# Fitting a nanobody to a Burkholderiales HTH crp-type domain protein

How does a binder grip a largely helical surface where greasy side chains lie among charged and polar ones? Covering the former can cost the latter their water. Our 123-residue nanobody faces this problem on an HTH crp-type domain-containing protein from Burkholderiales. Every structure and outcome here is computed, not measured.

Target: MTLTHNGLVAQLSNDDQRLLESRCKPVELGTGDILAAPHQPNGHIHFPTSASVALVVRHTDGSGLAVGLTGREGAVGLQHALGLGAGNLTLHVQRGGTAFRADGEALKRLVARRGSMLRVFAIYMWVFSQEVASMAAASQSHDIKARLANWILLSHARNGQEDLYLTHAHLADMLGVRRAGVTLAAVELKEMGLVDYQRGRIHILDMDGLRAMARRPALNNGLPQA

Starting nanobody: QVQLVESGGGVVQPGRSLRLSCAASGFTFILLFSGWYRQAPGKQRELVASINVLLDEINYADSVKGRFTISRDNSKNTMYLQMNSLKPEDTAVYYCARRIFETGGGGLFLFYWGQGTQVTVSS

This is the structural model for those sequences.
């Protein structure tokens, strides 16, 4: 894997890609790894190439809610390039695989001198904030089936459109619900012919039906038309 | 979902030309980046040509400058790679990739690959 296998990096100018490359190291991420947690000033930025990383808000009682999933289309820890510290997010690797890791201080100095790089990262972070807003609006229903459908769709998009291997326990953690609720919702999605779910393997049978089940609102994020 | 279909690969003699096509279909999106990558046996996949729509920039790897030309036809959602003066070193599987923002289903960034098309340059 090379750094340009990450789509956000590929969006940078050619000069910015070269400058970024000299500050990155290839890494292998394991499923379940915690890359960062609140109040942990590690300062690393990751650009996945095949791994996917869930962004989870943890409550004081230990329960959590995933607010996003980042794969090869984006990056995690980008706030460090702006000189910001750890936030309220735990970075939980959902799918192990490859990524490139950069030191946040090194990228902070680079971004300060490269306005073109800052612009690309800023647009990405703005659009990500809009995706989080969309997820928040969708969560008002408290319908576990719809929320599970949405997470499956997002996971599939981040997994190169391959079958998923996600346990009910993991999904319960991501959705902030009891495992039994995930089990019931998964059975319902299977009975509706939307997915096949066996031994943690999820295969999407009806993509359009699953999208309809997810009921995600349309976004207006201000990106220019191509 | 987005489907990327490459075509135009084949076996050719050195010095000849090929034109690769990458058609996109399946749904509404905003195009941010289009690129051609190649992977020779035992080597890493490398970016050889790109159109950065967001930055209005076209780039080429040094190994193909002056010989390859990337272009697109927005009316057909198709990207092309014109490969002239082909060399044995250009032998690889060529993949198209796109970075898009999918506007349906709540909006997502995606970085999407085609299945690849074989280009073989041999005497």
């Amino acid at each position: 894997m090379t750094l340009t296998h990450n789509g956000l990096v590929a969006q940078l100018s050619n000069d910015d890609q070269r400058l970024l490359e000299s500050r990155c190291k290839p890494v292998e991420l394991g499923t379940g790894d915690i890359l960062a947690a609140p109040h942990q000033p590690n300062g690393h930025i990751h650009f996945p190439t095949s791994a996917s990383v869930a962004l989870v808000v943890r409550h004081t009682d230990g329960s959590g809610l995933a607010v996003g999933l980042t794969g090869r289309e984006g990056a995690v820890g980008l706030q460090h390039a702006l000189g910001l510290g750890a936030g309220n997010l735990t970075l939980h690797v959902q799918r192990g695989g490859t990524a490139f890791r950069a030191d946040g201080e090194a990228l902070k100095r680079l971004v300060a001198r490269r306005g073109s790089m800052l612009r690309v990262f800023a647009i990405y972070m703005w659009v990500f904030s809009q995706e989080v807003a969309s997820m928040a609006a969708a969560s008002q229903s408290h319908d576990i089936k719809a929320r599970l459908a949405n997470w499956i769709l997002l996971s599939h998009a981040r997994n190169g459109q391959e079958d998923l291997y996600l346990t009910h326990a993991h999904l319960a953690d991501m959705l902030g619900v009891r495992r039994a609720g995930v089990t019931l919702a998964a059975v319902e999605l299977k009975e509706m012919g939307l997915v096949d779910y066996q031994r943690g393997r999820i295969h999407i049978l009806d993509m359009d039906g699953l999208r309809a089940m997810a009921r995600r609102p349309a976004l207006n994020n201000g990106l220019p038309q191509a | 979902q987005v489907q990327l279909v490459e075509s135009g690969g084949g076996v050719v003699q050195p010095g000849r030309s090929l034109r690769l096509s990458c058609a996109a279909s399946g749904f509404t999106f905003i195009l941010l980046f289009s690129g051609w990558y190649r992977q020779a046996p035992g080597k890493q996949r490398e970016l050889v040509a790109s159109i950065n729509v967001l930055l209005d920039e076209i780039n080429y790897a040094d190994s193909v400058k002056g010989r390859f030309t990337i272009s697109r036809d927005n009316s057909k959602n198709t990207m092309y790679l014109q490969m002239n003066s082909l060399k044995p070193e250009d032998t690889a599987v060529y993949y198209c990739a796109r970075r898009i923002f999918e506007t349906g289903g709540g909006g997502l960034f995606l970085f999407y690959w085609g299945q690849g098309t074989q280009v073989t340059v041999s005497s």

Numbering runs sequentially along each chain, and residues are the nanobody's unless marked as the target's. Each round modifies the parent sequence, the best design so far.

## Round 1: Ile30Val, Leu110Tyr

Problem: Does this variant bind less well than the parent sequence?

Solution: Yes, far less well, the prediction says. CDR1's Ile30 rests against target Gln225, while CDR3's Leu110 grazes target Glu73, Ala157 and Arg158. Tyrosine may crowd that spot, but no reliable pose emerges, and neither replacement is isolated.

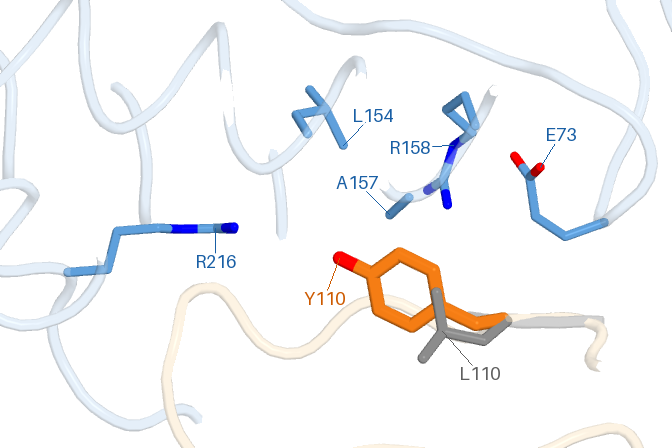
Leu110Tyr overlaid on the parent pose near target Glu73, Ala157 and Arg158 (old side chain gray, new orange, target blue). Here and below, any dashes link polar atoms that lie close in one sampled model; the text goes by what most predictions agree on, which may be fewer bonds.

## Round 2: Phe33His, Asn59Tyr

Problem: Evaluate the effect on affinity.

Solution: Predicted affinity decreases sharply. Phe33 covers target Ala10, and CDR2's Asn59 meets target Asn14. The variant's placement is uncertain; histidine's polarity or tyrosine's bulk could be responsible.

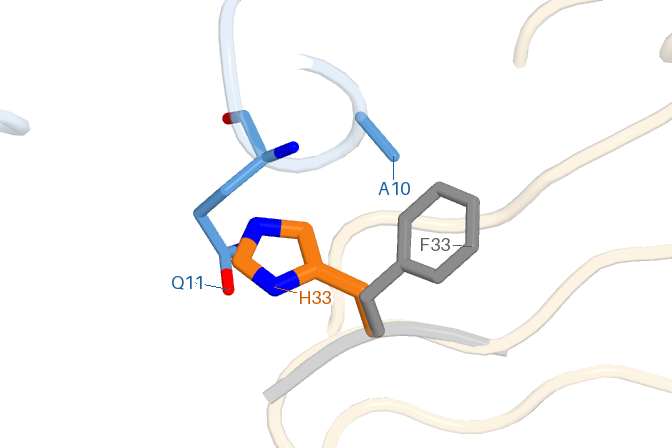
Phe33His overlaid on the parent pose near target Ala10 and Gln11.

## Round 3: Leu31Ile, Phe109Tyr, Leu110Asp

Problem: Is this variant predicted to be an improvement?

Solution: No, a large step backward, with no dependable pose. Leu31 and Leu110 only brush the target, whereas Phe109 lies against target Tyr124, Val127 and Leu223. Burying a new hydroxyl or charge may be costly.

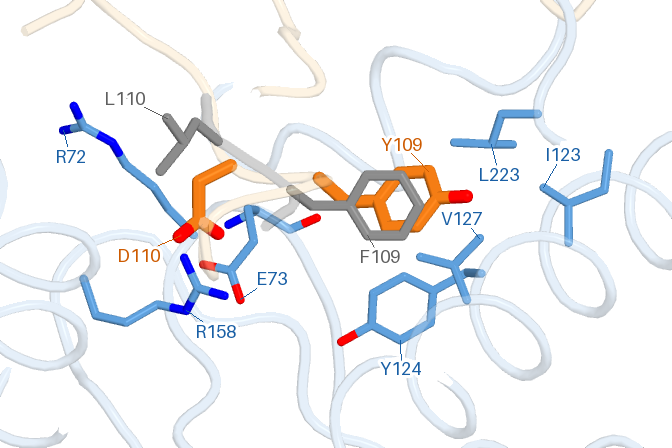
Phe109Tyr and Leu110Asp overlaid on the parent pose near target Glu73, Tyr124 and Val127.

## Round 4: Phe101Ile, Leu108Glu, Leu110Val

Problem: Do these CDR3 replacements tend to improve or spoil binding?

Solution: They spoil predicted binding badly. Phe101 contacts target Val127 and Leu223, and Leu108 meets target Leu154, a greasy partner that may not suit glutamate. The new contacts are unresolved.

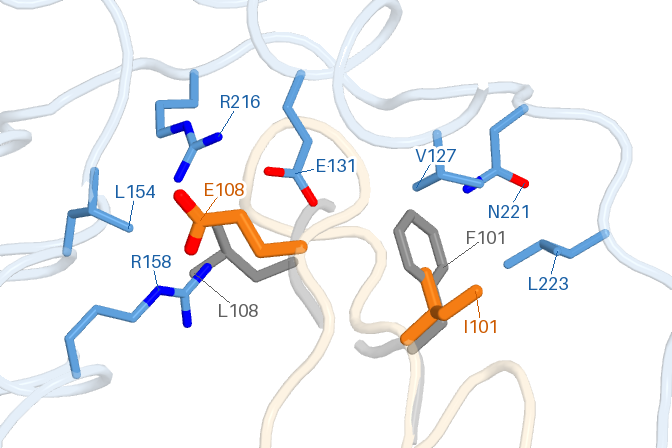
Phe101Ile and Leu108Glu overlaid on the parent pose near target Val127, Leu154 and Leu223.

## Round 5: Thr28Asn, Phe101Ile

Problem: Would this variant outcompete the parent sequence?

Solution: Yes, the prediction suggests it would, and both replacements carry forward. Position 28 makes no lasting contact either way. Ile101 gives up phenylalanine's packing, while Glu57 gains a salt bridge to target Arg119. Neither replacement earns sole credit, but suspicion for round 4 shifts toward positions 108 and 110.

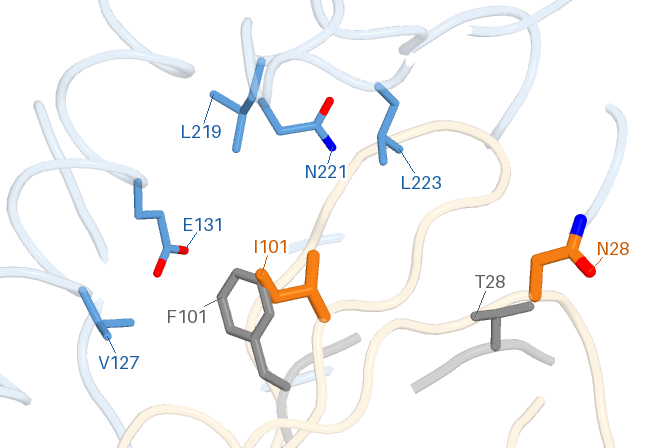
Phe101Ile and Thr28Asn with target Val127, Glu131 and Leu223.

## Round 6: Phe27Asn, Phe33Tyr, Glu57Trp

Problem: Do these replacements reduce affinity?

Solution: Yes, computed affinity falls steeply, and the nanobody sits differently. Position 27 loses target Arg211, and position 33 moves from target Gln11 to target residues 221–223. Neutral Trp57 cannot keep the salt bridge and instead meets target Leu154, Arg216 and Asn221. New contacts need not repay lost ones.

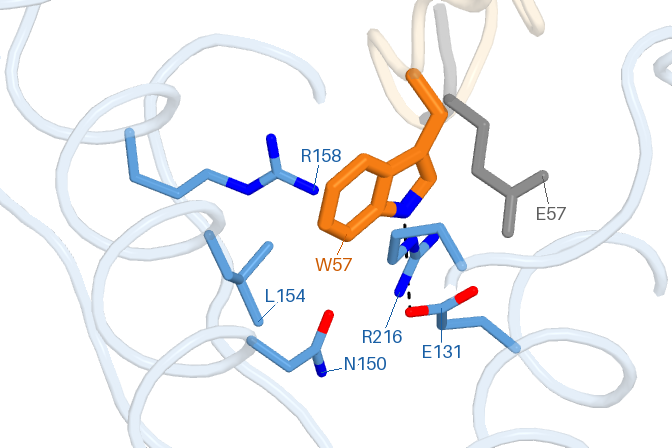
Glu57Trp near target Leu154 and Arg216, with the parent overlaid on the new pose.

## Round 7: Phe33Tyr, Leu55Tyr, Gly107Asn

Problem: Does this variant bind less well than the parent sequence?

Solution: Yes, modelled binding is much weaker. Phe33 touches target Gln11, CDR2's Leu55 covers target Ile123, and Gly107 skims target Arg216. Each replacement adds bulk and polarity, but without a trustworthy pose the cause stays open.

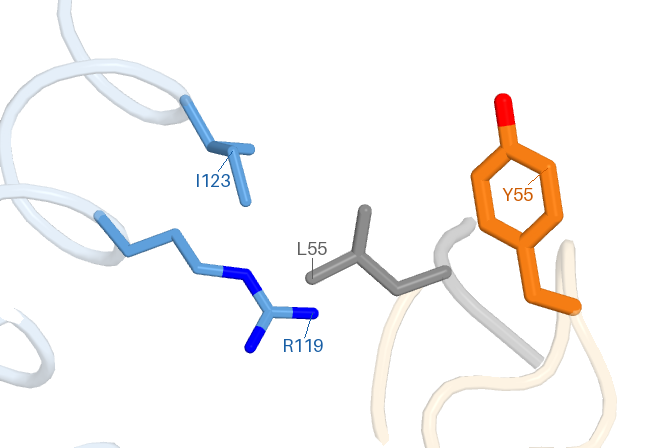
Leu55Tyr overlaid on the parent pose near target Arg119 and Ile123.

## Round 8: Glu102Asp

Problem: Evaluate this replacement's effect on affinity.

Solution: Predicted affinity decreases greatly. CDR3's Glu102 forms a salt bridge with target Arg211, whereas the variant finds no convincing placement. Aspartate keeps the charge but is one carbon shorter, so reach probably matters.

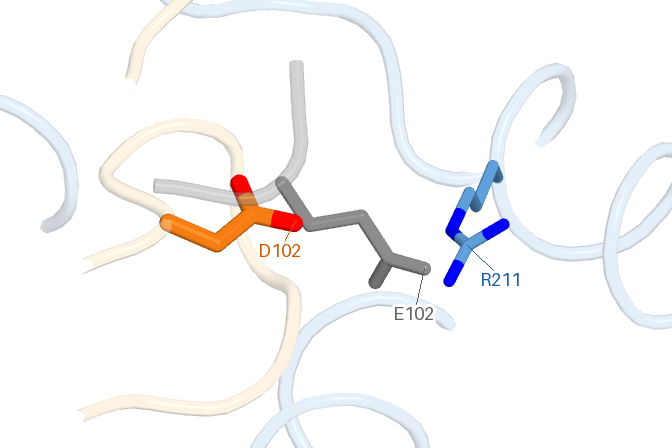
Glu102Asp with target Arg211.

## Round 9: Phe109Leu

Problem: Is this variant predicted to improve on the parent sequence?

Solution: Yes, an improvement, and we keep it. In the parent, Phe109 lies against target Val127, Gln130 and Glu131. Leucine settles against target Glu73 and Tyr124, retaining a backbone hydrogen bond to target Arg158 and adding one to target Glu131. The pose shifts, moving framework Tyr37's hydrogen bond from target Ala10 to target Thr4. A smaller hydrophobic side chain may seat the loop better.

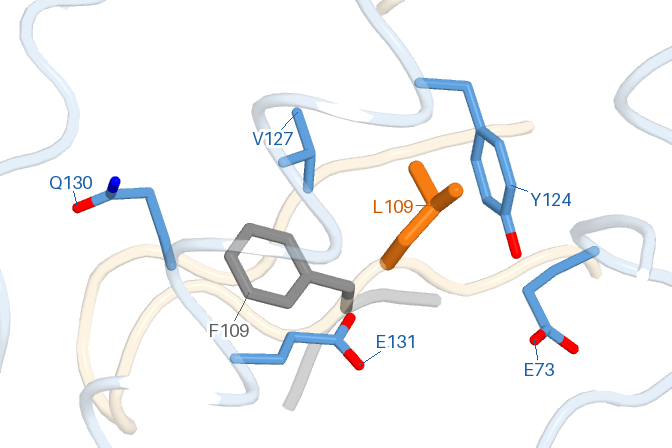
Phe109Leu with target Glu73, Tyr124, Val127 and Glu131.

## Round 10: Ile30Arg, Arg99Leu

Problem: Does this pair tend to improve or spoil binding?

Solution: Neither, by prediction, so the parent sequence stays. CDR3's Arg99 hydrogen-bonds to target Gln11 and the backbones of target Gly7 and Glu73; leucine merely grazes that glutamine. Position 30, previously free, now bonds to target Leu223's backbone. Either the changes cancel or Arg99's bonds contribute little overall.

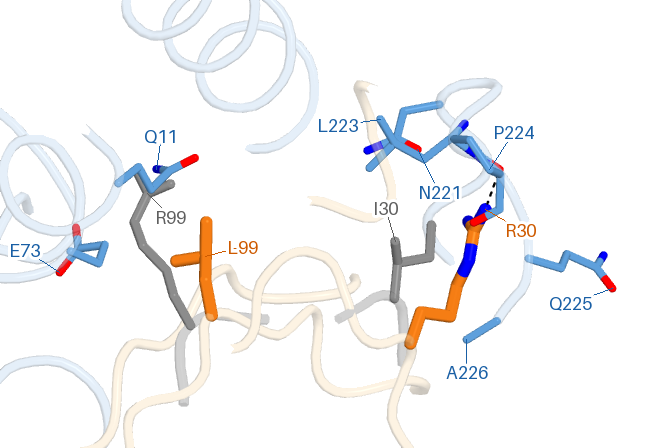
Arg99Leu and Ile30Arg with target Gln11, Glu73 and Leu223.

## Round 11: Asn59Tyr, Leu108Ala

Problem: Would this variant outcompete the parent sequence?

Solution: No, it is expected to lose heavily, and its pose is uncertain. Asn59 skims target Asn14, while Leu108 presses against target Glu131 and Leu154. Alanine may leave a gap, although Asn59Tyr also features in round 2's loss.

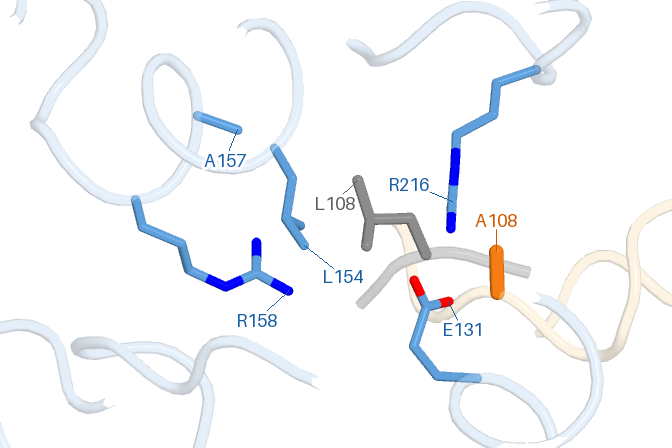
Leu108Ala with target Glu131 and Leu154.

## Round 12: Leu55Thr, Thr103Leu, Leu109Gln

Problem: Do these replacements reduce affinity?

Solution: Yes, computed affinity drops sharply, and no clear pose remains. Thr103 has no stable partner, but Leu55 now contacts target Leu12, Ser13 and Val120, and Leu109 contacts target Glu73 and Tyr124. Polar replacements for both leucines plausibly weaken that packing.

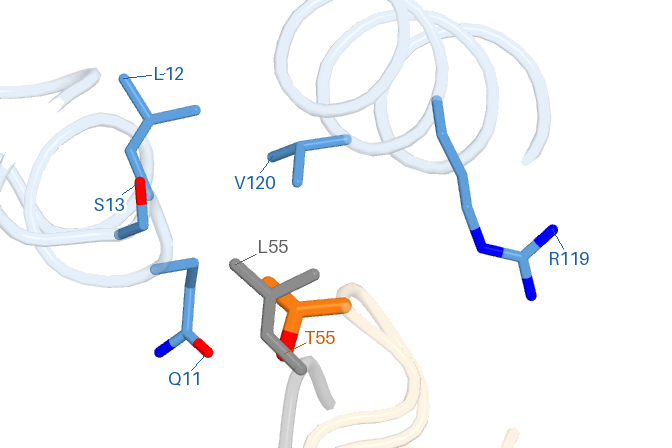
Leu55Thr with target Leu12, Ser13 and Val120.

## Round 13: Leu55Phe, Leu110Gly, Tyr112Glu

Problem: Does this variant bind less well than the parent sequence?

Solution: Yes, far less well in the model, which cannot place it securely. Leu110 touches the target only lightly, as Tyr112 does at target Arg72. Phenylalanine might crowd Leu55's niche, or glycine might loosen CDR3; the contacts cannot decide.

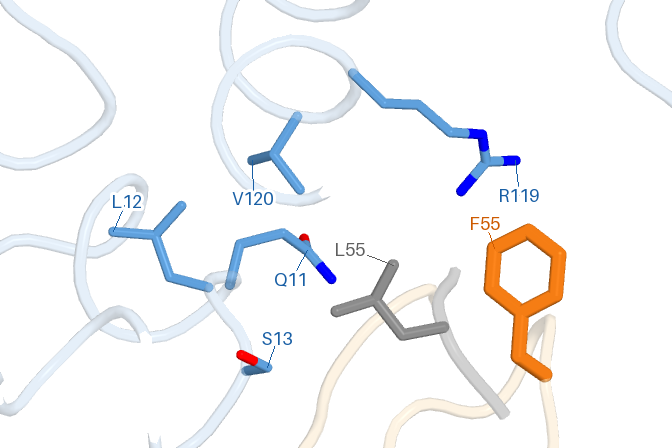
Leu55Phe overlaid on the parent pose near target Leu12, Ser13 and Val120.

## Round 14: Thr103Tyr, Gly106Met, Leu109Arg

Problem: Evaluate the combined effect on affinity.

Solution: Predicted affinity decreases steeply, leaving the pose undetermined. Thr103 lacks a regular contact, and Gly106 just reaches target Ser134. Arginine may fit Leu109's place poorly despite nearby target Glu73 and Glu131, but the other replacements also add bulk.

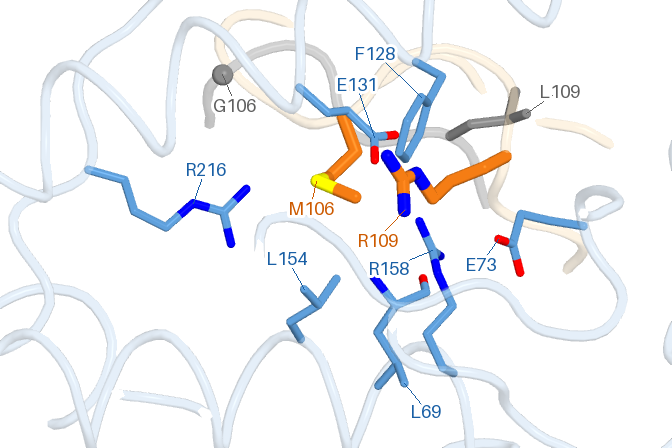
Leu109Arg and Gly106Met overlaid on the parent pose near target Glu73, Phe128 and Glu131.

## Round 15: Asn28Asp, Arg99Leu, Gly107Ile

Problem: Is this variant predicted to be an improvement?

Solution: Yes, and all three replacements carry forward. Position 28 remains without a partner. Leu99 trades arginine's hydrogen bonds for packing against target Gln11 and Glu73. Where glycine brushes target Val127 and Glu131, Ile107 leans on target Gln130 and makes a backbone hydrogen bond to target Ser134. That added grip may explain the gain, though no variant isolates it.

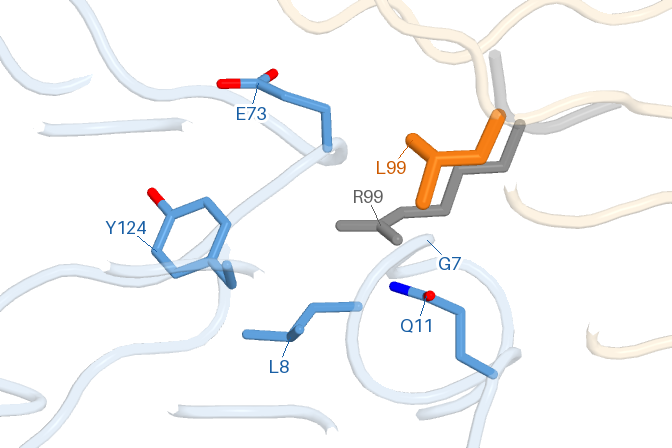
Arg99Leu with target Gly7, Gln11 and Glu73.

## Round 16: Ile107Leu

Problem: Does this replacement tend to improve or spoil binding?

Solution: It is predicted to do neither, so Ile107 stays. Leucine keeps target Gln130, loses the bond to target Ser134 and gains target Trp126, apparently an even trade.

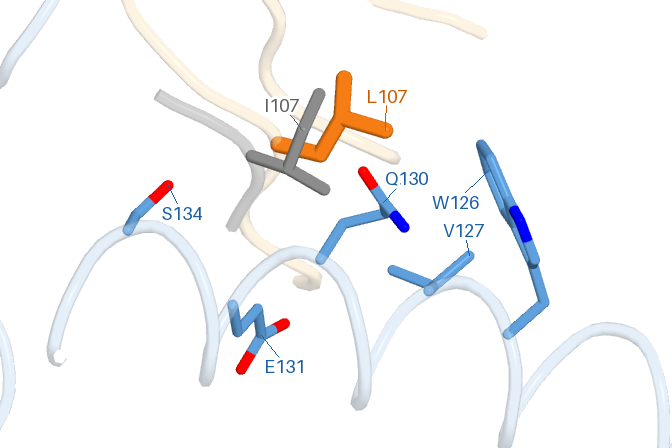
Ile107Leu with target Trp126, Gln130 and Ser134.

## What this target wants

The best design, from round 15, carries Thr28Asp, Arg99Leu, Phe101Ile, Gly107Ile and Phe109Leu. It ranks far above the start, with a confidently predicted interface.

Final nanobody: QVQLVESGGGVVQPGRSLRLSCAASGFDFILLFSGWYRQAPGKQRELVASINVLLDEINYADSVKGRFTISRDNSKNTMYLQMNSLKPEDTAVYYCARLIIETGGGILLLFYWGQGTQVTVSS

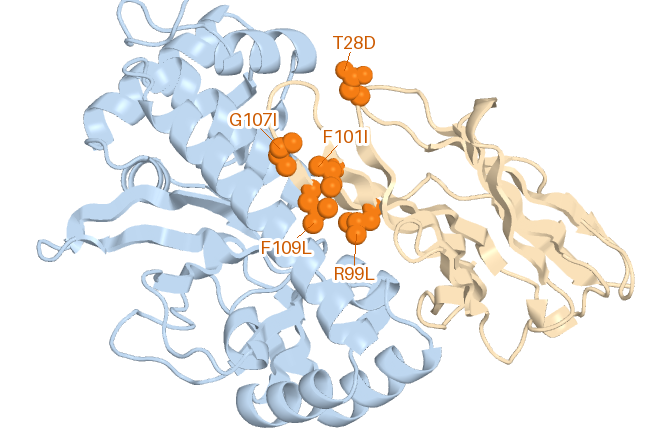
The final complex, with target pale blue, nanobody pale orange and side chains changed from the start as orange spheres.

The predictions favor branched hydrophobic side chains in CDR3: Leu99 against target Gln11 and Glu73, Ile101 on target Val127, isoleucine or leucine at 107 on target Gln130, and Leu109 among target Glu73, Tyr124 and Val127. Only Leu109's benefit is shown in isolation. Backbone hydrogen bonds to target Glu131, Ser134 and Arg158 supply the loop's polar contacts.

Around this core, Phe33 covers target Ala10 and Gln11, Leu54 and Leu55 meet target Ile123 and Arg119, and Asn59 holds target Asn14. Framework residues, including Tyr37, engage the target's N-terminus.

The predictions disfavor shortening Glu102, even though its salt bridge is not among the final design's main contacts. Less certainly, because the replacements come in groups, they disfavor polar residues at 109, histidine or tyrosine at 33, tyrosine at 59, and giving up the leucines at 55, 108 and 110.